Q: The target is a gamma-glutamylcyclotransferase AIG2-like domain-containing protein from Pseudomonadota.

Target sequence: MNYFAYGSNMSLARLKNRVPSAQRLGIFYLEAHDLRFHKASKDGSAKCDAFYTGDDCRIYGCLFDIAEEEKALLDQYEGLGIGYAEKQVQLLNDKQESIPAFTYCALLVNELLLPYDWYLQHVLVGAKEAQLPESYICRLESINTWEDPLAERAQKERAIHRQPS

Starting nanobody, numbered sequentially along the chain: EVQLVESGGGVVQPGGSLRLSCAASGFTLSDYSMYWYRQAAGIERELIARILSDGAINYVDSVKGRFTISRDNSENTMYLQMNSLRAEDTGLYYCAKGDTWLGYITTDIWGQGTLVTVSS

Modelled complex:
Amino acid sequence: MNYFAYGSNMSLARLKNRVPSAQRLGIFYLEAHDLRFHKASKDGSAKCDAFYTGDDCRIYGCLFDIAEEEKALLDQYEGLGIGYAEKQVQLLNDKQESIPAFTYCALLVNELLLPYDWYLQHVLVGAKEAQLPESYICRLESINTWEDPLAERAQKERAIHRQPS
Amino acid sequence: EVQLVESGGGVVQPGGSLRLSCAASGFTLSDYSMYWYRQAAGIERELIARILSDGAINYVDSVKGRFTISRDNSENTMYLQMNSLRAEDTGLYYCAKGDTWLGYITTDIWGQGTLVTVSS
Repeated sequence: MNYFAYGSNMSLARLKNRVPSAQRLGIFYLEAHDLRFHKASKDGSAKCDAFYTGDDCRIYGCLFDIAEEEKALLDQYEGLGIGYAEKQVQLLNDKQESIPAFTYCALLVNELLLPYDWYLQHVLVGAKEAQLPESYICRLESINTWEDPLAERAQKERAIHRQPS
Repeated sequence: EVQLVESGGGVVQPGGSLRLSCAASGFTLSDYSMYWYRQAAGIERELIARILSDGAINYVDSVKGRFTISRDNSENTMYLQMNSLRAEDTGLYYCAKGDTWLGYITTDIWGQGTLVTVSS
């Protein structure tokens, strides 16, 4: 089944830890949405949201194929029904080809939060792996972050990208 | 009734200092995460600092080393000590109260703001 990842799940190493069947199919974008870091998380930080604007904004991300039996695991990791809601979307690529997929959009929003630096690292690693547009990557590099007060968690999260999968 | 009242804003020269206060009523300040925001004219609100209920503190890079957040539980008041002020620090400063729901930190209540002007 087709899954659109626009945040930390664009990192294949990180996504496969949760959804082993994941295979990257290519770069797509979602129109009329803007990338926001305002989705509340239990770790005291913000995560990505595909925020609907209705204007000329777009979010770039990766299309993945995942096994249908693994969707429930992904839903659990995303806190479906509390932190995130599922959304059916139509994606476009550079050739203007359209494909249906599902994605997650924030249900629980908190503007008092910033992402942790290690979370933004996951997003940047995935964006660079997929070769998203350079101007989009530069925007991601400018996002303000907080240092995680739990150093052990930060060390564990950063180590994901140093391990062979 | 839950309220937050900011005070301590004013006009100061570059390199100067100000101390902002956020007086809380209707709740115990130390039981919640507390936040400082600022807003310059024509710009969106910028998150600058927080203190969690367990005392953990975060700053954004633009104020780190210059600003210090603290709280006085006996006065039920949060403070923002602002040192080495720059022109870009000019704006309306708000405090905000977080809350929790199923372990998630949520937005709850905002103060009215106190104006800080840094001008030569």

Every structure and every judgment about binding here comes from computation rather than measurement.

What does S53P do to the nanobody?

A: It is predicted to be neutral. Neither serine nor proline at this CDR2 position keeps a contact with the target, and the loop appears to tolerate the stiffer residue. The starting nanobody remains the parent sequence, against which the next design is judged.

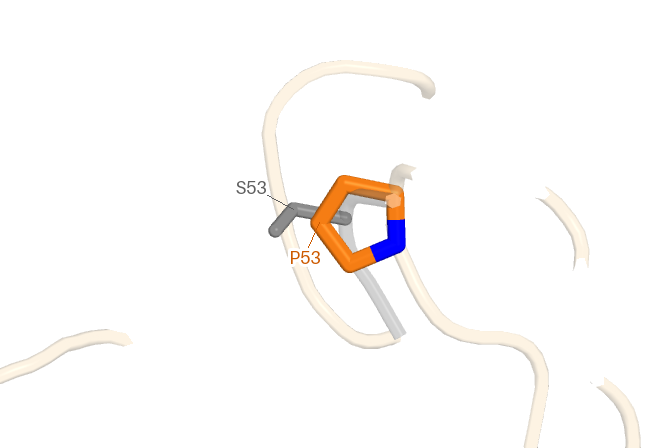
S53P, with no target residue near enough to draw; close-ups show old side chains in gray, new ones in orange and target residues in blue. Only one of the repeated predictions is pictured each time, with dashes for its possible hydrogen bonds; the text goes by what most predictions agree on, which may be fewer bonds.

Q: How does A96M+T106Y fare in CDR3?

A: Predicted affinity decreases sharply, and both changes are dropped. In the parent sequence, A96 rests against target L112 and T106 grazes target N110. The variant cannot be placed reliably on the target. Either larger side chain might crowd the interface, but their effects cannot be separated.

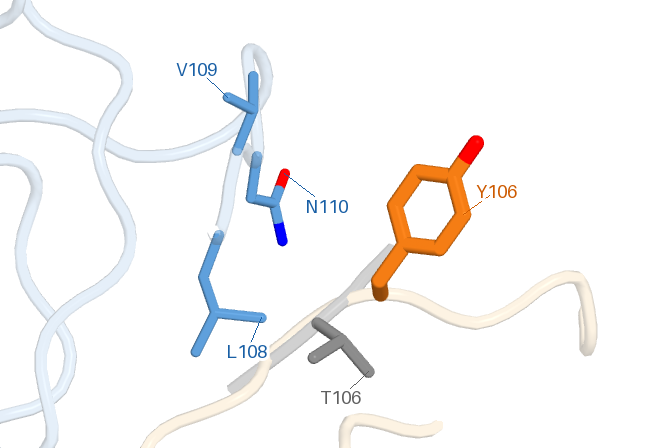
T106Y beside target L108, V109 and N110.

Q: What about I105R?

A: This design ranks far lower. I105, in CDR3, lies against target L113 and hydrogen-bonds through its backbone to target N110. Arginine leaves no trustworthy model of the complex, though a long, charged side chain plausibly suits this nonpolar contact poorly.

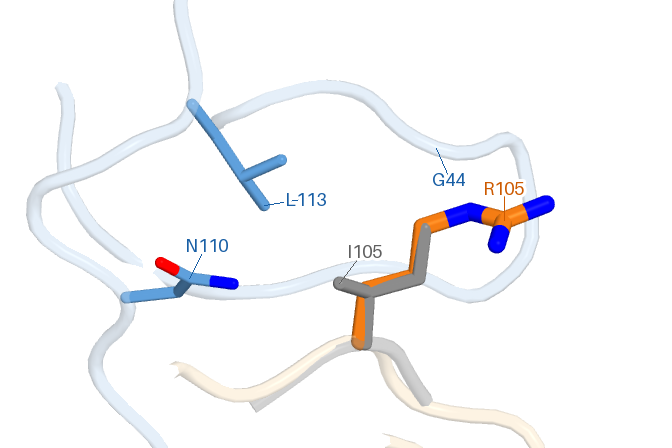
I105R with target G44, N110 and L113.

Q: And G98A+T106L?

A: Predicted affinity is essentially unchanged, so the parent sequence stays. Within CDR3, A98 brushes target L112 where glycine has no lasting contact, and L106 settles against target L108 in place of threonine's light touch on target N110. Added nonpolar contact does not automatically raise a design's rank.

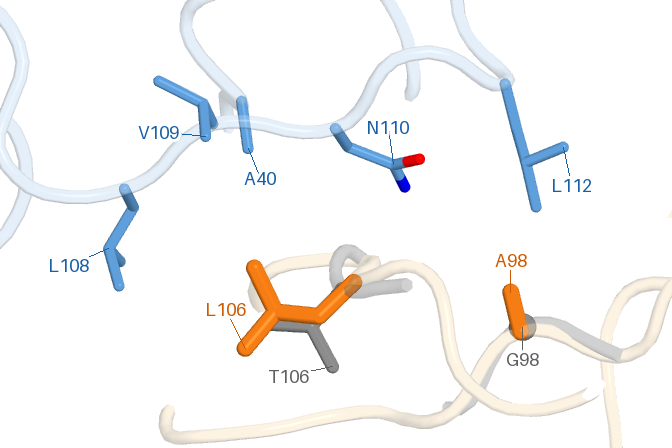
G98A+T106L among target A40, L108, V109, N110 and L112.

Q: What happens with K97V?

A: It is predicted to be deleterious, and lysine stays. K97, in CDR3, has no persistent target contact, and the valine variant's placement is uncertain, so contacts do not explain the decrease.

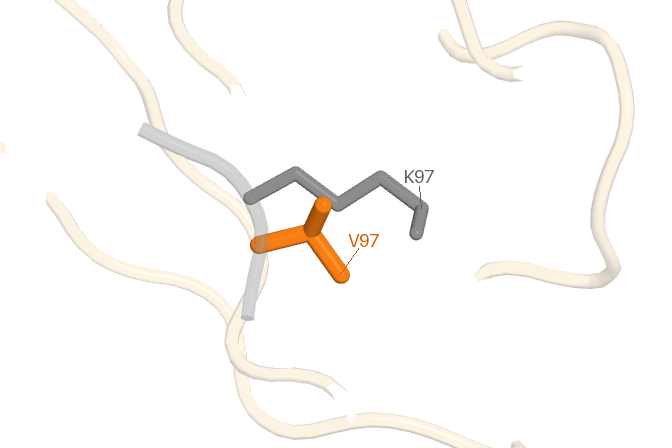
K97V, with no target residue close enough to show.

Q: How does Y59I+G103D compare?

A: It ranks far below the parent sequence and is set aside. Y59 in CDR2 only skims target W146, as G103 in CDR3 does target K42, and the variant has no dependable bound structure. Aspartate near lysine might look attractive, but glycine can allow loop shapes that other residues resist. This design alone cannot assign the loss to either change.

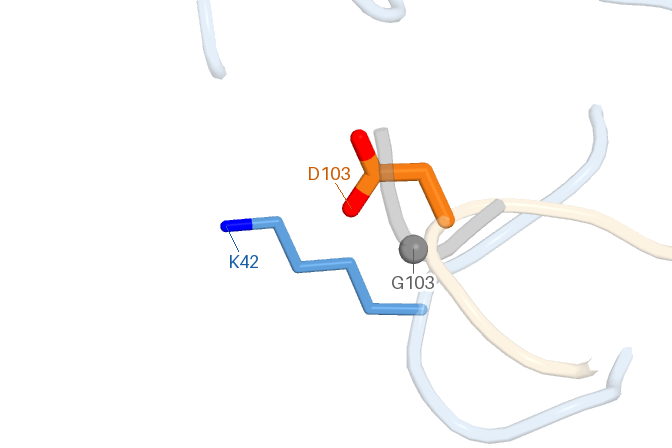
G103D next to target K42.

Q: What does Y35M do in CDR1?

A: Predicted affinity decreases steeply. Y35 sits against target L112 and W146, whereas the methionine variant finds no convincing position on the target. Methionine is hydrophobic too, but its flexible chain probably cannot replace the broad, rigid face of tyrosine.

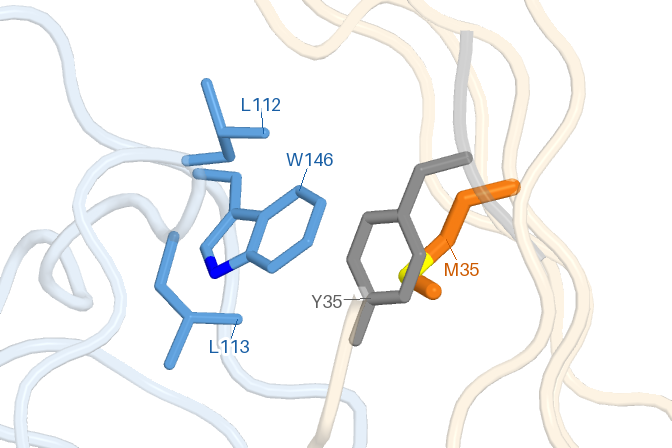
Y35M with target L112, L113 and W146.

Q: And the combination G98F+I105R?

A: It is predicted to be strongly deleterious. G98 has no stable target contact to lose, but the isoleucine that meets target L113 is again replaced, and the bound arrangement becomes uncertain. I105R alone produces a large drop, so all that follows about G98F is that it does not rescue it.

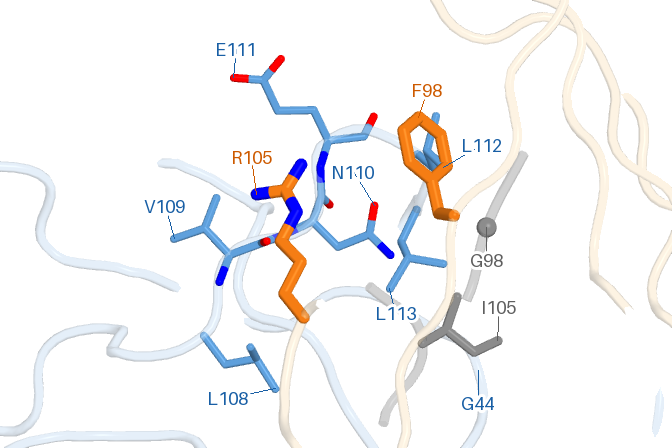
G98F+I105R laid onto the parent sequence's pose, with target G44 and L108 through L113.

Q: What comes of Y59I+I105V?

A: Predicted affinity increases, and this becomes the parent sequence. V105 retains the contact with target L113 and the backbone hydrogen bond to target N110, and adds a backbone-to-backbone hydrogen bond with target S41. Binder L102 now reaches target I82, while position 59 loses its faint touch on target W146.

The shorter valine may let CDR3 sit closer, although this pair does not isolate its effect. Since Y59I is tolerated here, G103D becomes the likelier cause of the earlier loss.

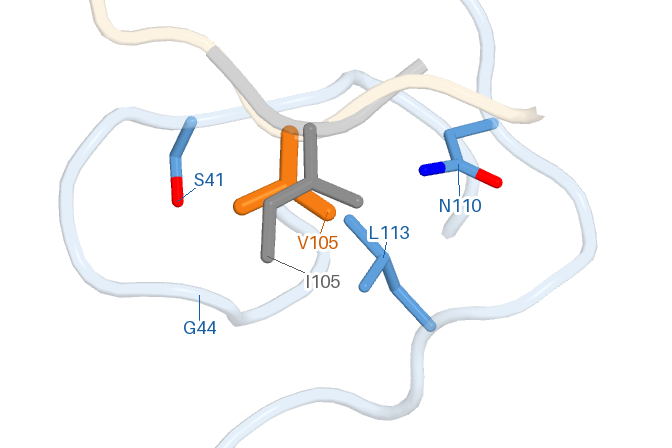
I105V among target S41, G44, N110 and L113.

Q: How does R50L affect that parent sequence?

A: The design ranks much lower, so arginine stays. R50, in CDR2, hydrogen-bonds to target Y116 and the backbone of target G44 while lying against target W146. No reliable complex emerges with leucine. Its side chain cannot form those hydrogen bonds, which is a likely reason for the drop.

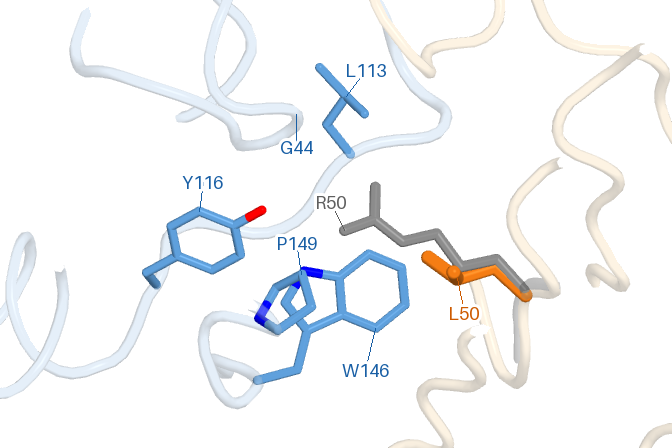
R50L laid onto the parent sequence's pose, with target G44, L113, Y116, W146 and P149.

Q: What about W101Y+V105I?

A: Together they are predicted to be neutral, and the pair is not carried forward. In CDR3, W101 contacts target I82 and L108, while Y101 keeps only L108. I105 still hydrogen-bonds to target N110 and now meets target G44, but lacks valine's bond to target S41 and contact with target L113. A level result could mean that neither change matters or that they cancel.

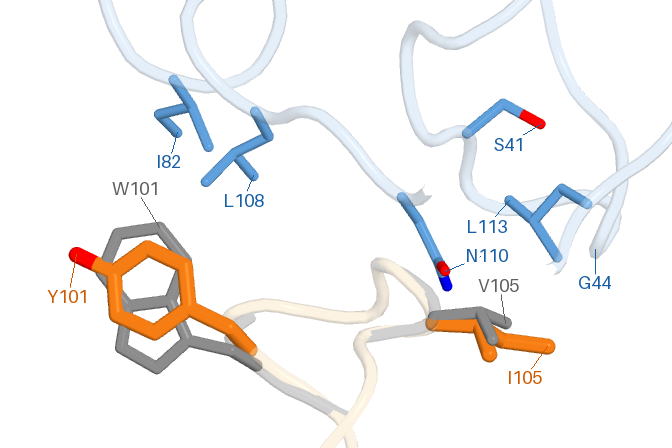
W101Y+V105I with target S41, G44, I82, L108, N110 and L113.

Q: What is the outcome of Y35H?

A: There is a large decrease in predicted affinity. Y35 rests on target L112 in this parent sequence, and the histidine variant cannot be positioned with confidence. Histidine keeps a ring but is smaller and more polar. Taken with Y35M, this suggests that the site favors a large aromatic side chain, and tyrosine stays.

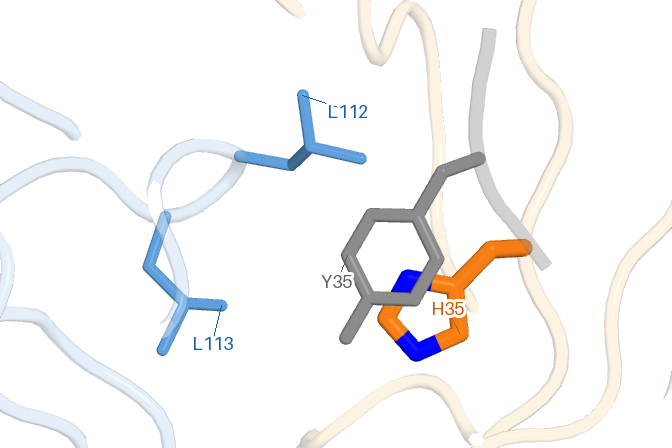
Y35H beside target L112 and L113.

Q: And W101Y by itself?

A: It ranks higher and becomes the parent sequence. Y101 only brushes target I82 and L108, where tryptophan makes fuller contact, but binder V105 gains contact with target G44. The smaller ring may allow the rest of the loop to settle. This design differs from W101Y+V105I only at position 105, so the predictions favor valine over isoleucine there, at least alongside Y101.

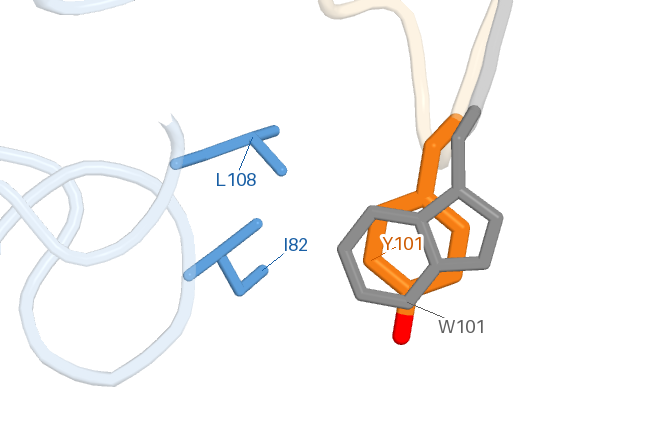
W101Y with target I82 and L108.

Q: What does D99A do?

A: It is predicted to be beneficial and joins the parent sequence. Neither aspartate nor alanine at this CDR3 position holds a target contact, and binder W110 even loses its contact with target L112. The contacts do not account for the gain, though removing a charge might influence the loop's shape.

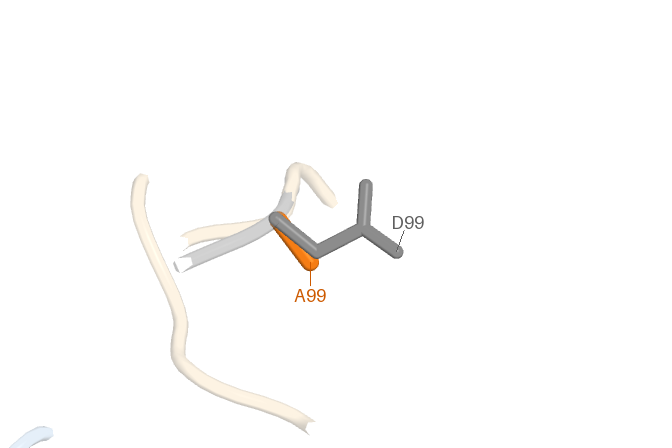
D99A, with no target residue within drawing range.

Q: How does Y104W turn out?

A: Predicted affinity decreases greatly, and the change is discarded. Y104, in CDR3, nestles among target S41, K42, I82, G83 and L108. Tryptophan keeps these neighbors and also reaches target A40 and G79.

Elsewhere, binder Y35 and L47 both lose contact with target L112, although binder Y37 gains a hydrogen bond to its backbone and binder W110 touches it again. The bulkier ring may shift the nanobody enough to disturb the fit around that leucine.

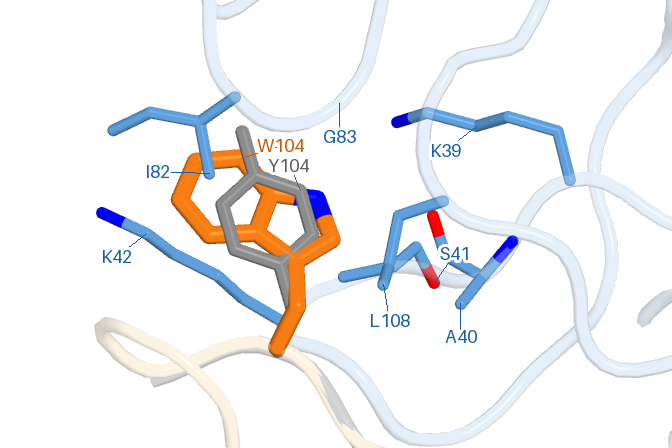
Y104W among target K39, A40, S41, K42, I82, G83 and L108.

Q: What about I57K in CDR2?

A: This design ranks about level with the parent sequence, which stays as it is. Neither side chain engages the target consistently, which may be why the added charge makes little difference.

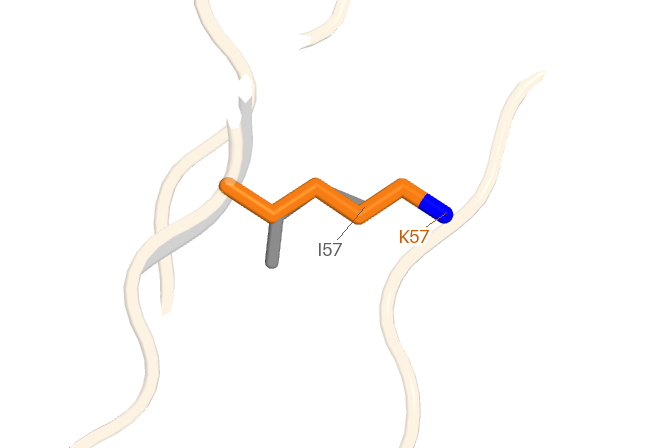
I57K, with no target residue near enough to appear.

Q: And Y104F?

A: It ranks lower, a smaller drop than with tryptophan, and is not kept. Phenylalanine meets the same target residues as tyrosine: S41, K42, I82, G83 and L108. The hydroxyl therefore seems to matter, but no hydrogen bond from it to the target is seen, so the contacts leave the reason open.

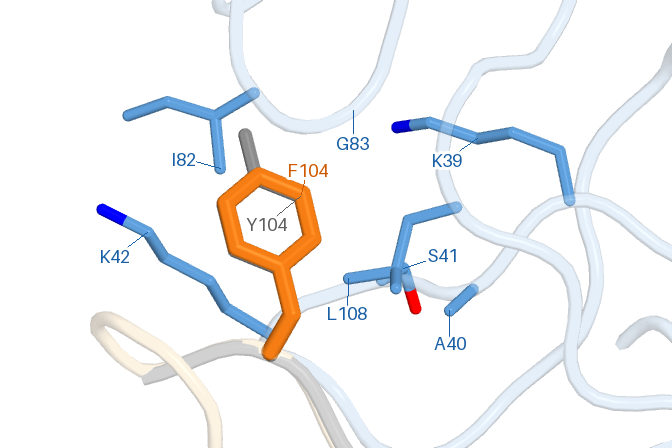
Y104F among target K39, A40, S41, K42, I82, G83 and L108.

Q: Which design ranks highest overall?

A: The one carrying Y59I+D99A+W101Y+I105V. It ranks far above the starting nanobody, and its interface is predicted with confidence.

Final sequence: EVQLVESGGGVVQPGGSLRLSCAASGFTLSDYSMYWYRQAAGIERELIARILSDGAINIVDSVKGRFTISRDNSENTMYLQMNSLRAEDTGLYYCAKGATYLGYVTTDIWGQGTLVTVSS

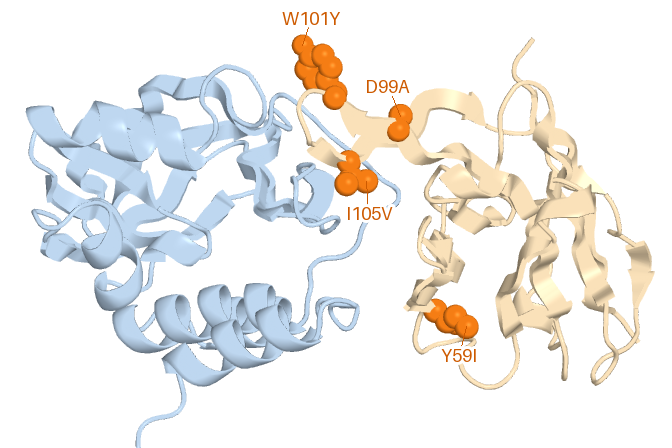
The whole final complex, with the target in pale blue, the binder in pale orange and the side chains of Y59I+D99A+W101Y+I105V as orange spheres.

Q: What does this target want from a binder?

A: The predictions favor nonpolar cover for the target's loops around L112 and W146, supported by hydrogen bonds. Binder Y35, Y37, L47 and T107 gather around target L112, while binder L47, R50, N58 and V60 meet target W146, so framework residues share the work with the CDRs. Tyrosine is preferred at binder position 35. Arginine is preferred at 50, probably for its bonds to target G44 and Y116, and binder N58 adds a bond to the backbone of target E147.

In CDR3, they favor fit over bulk. That means tyrosine at 104, lodged among target S41, K42, I82, G83 and L108, and tyrosine over tryptophan at 101. Position 105 does best with a compact valine whose backbone bonds to target S41 and N110. Alanine is favored over aspartate at 99, despite having no direct contact.

The binder changes they disfavor are methionine or histidine at 35, leucine at 50, valine at 97, tryptophan or phenylalanine at 104 and arginine at 105, along with the pairs A96M+T106Y and Y59I+G103D. A side chain that touches more of this target is no guarantee of higher predicted affinity.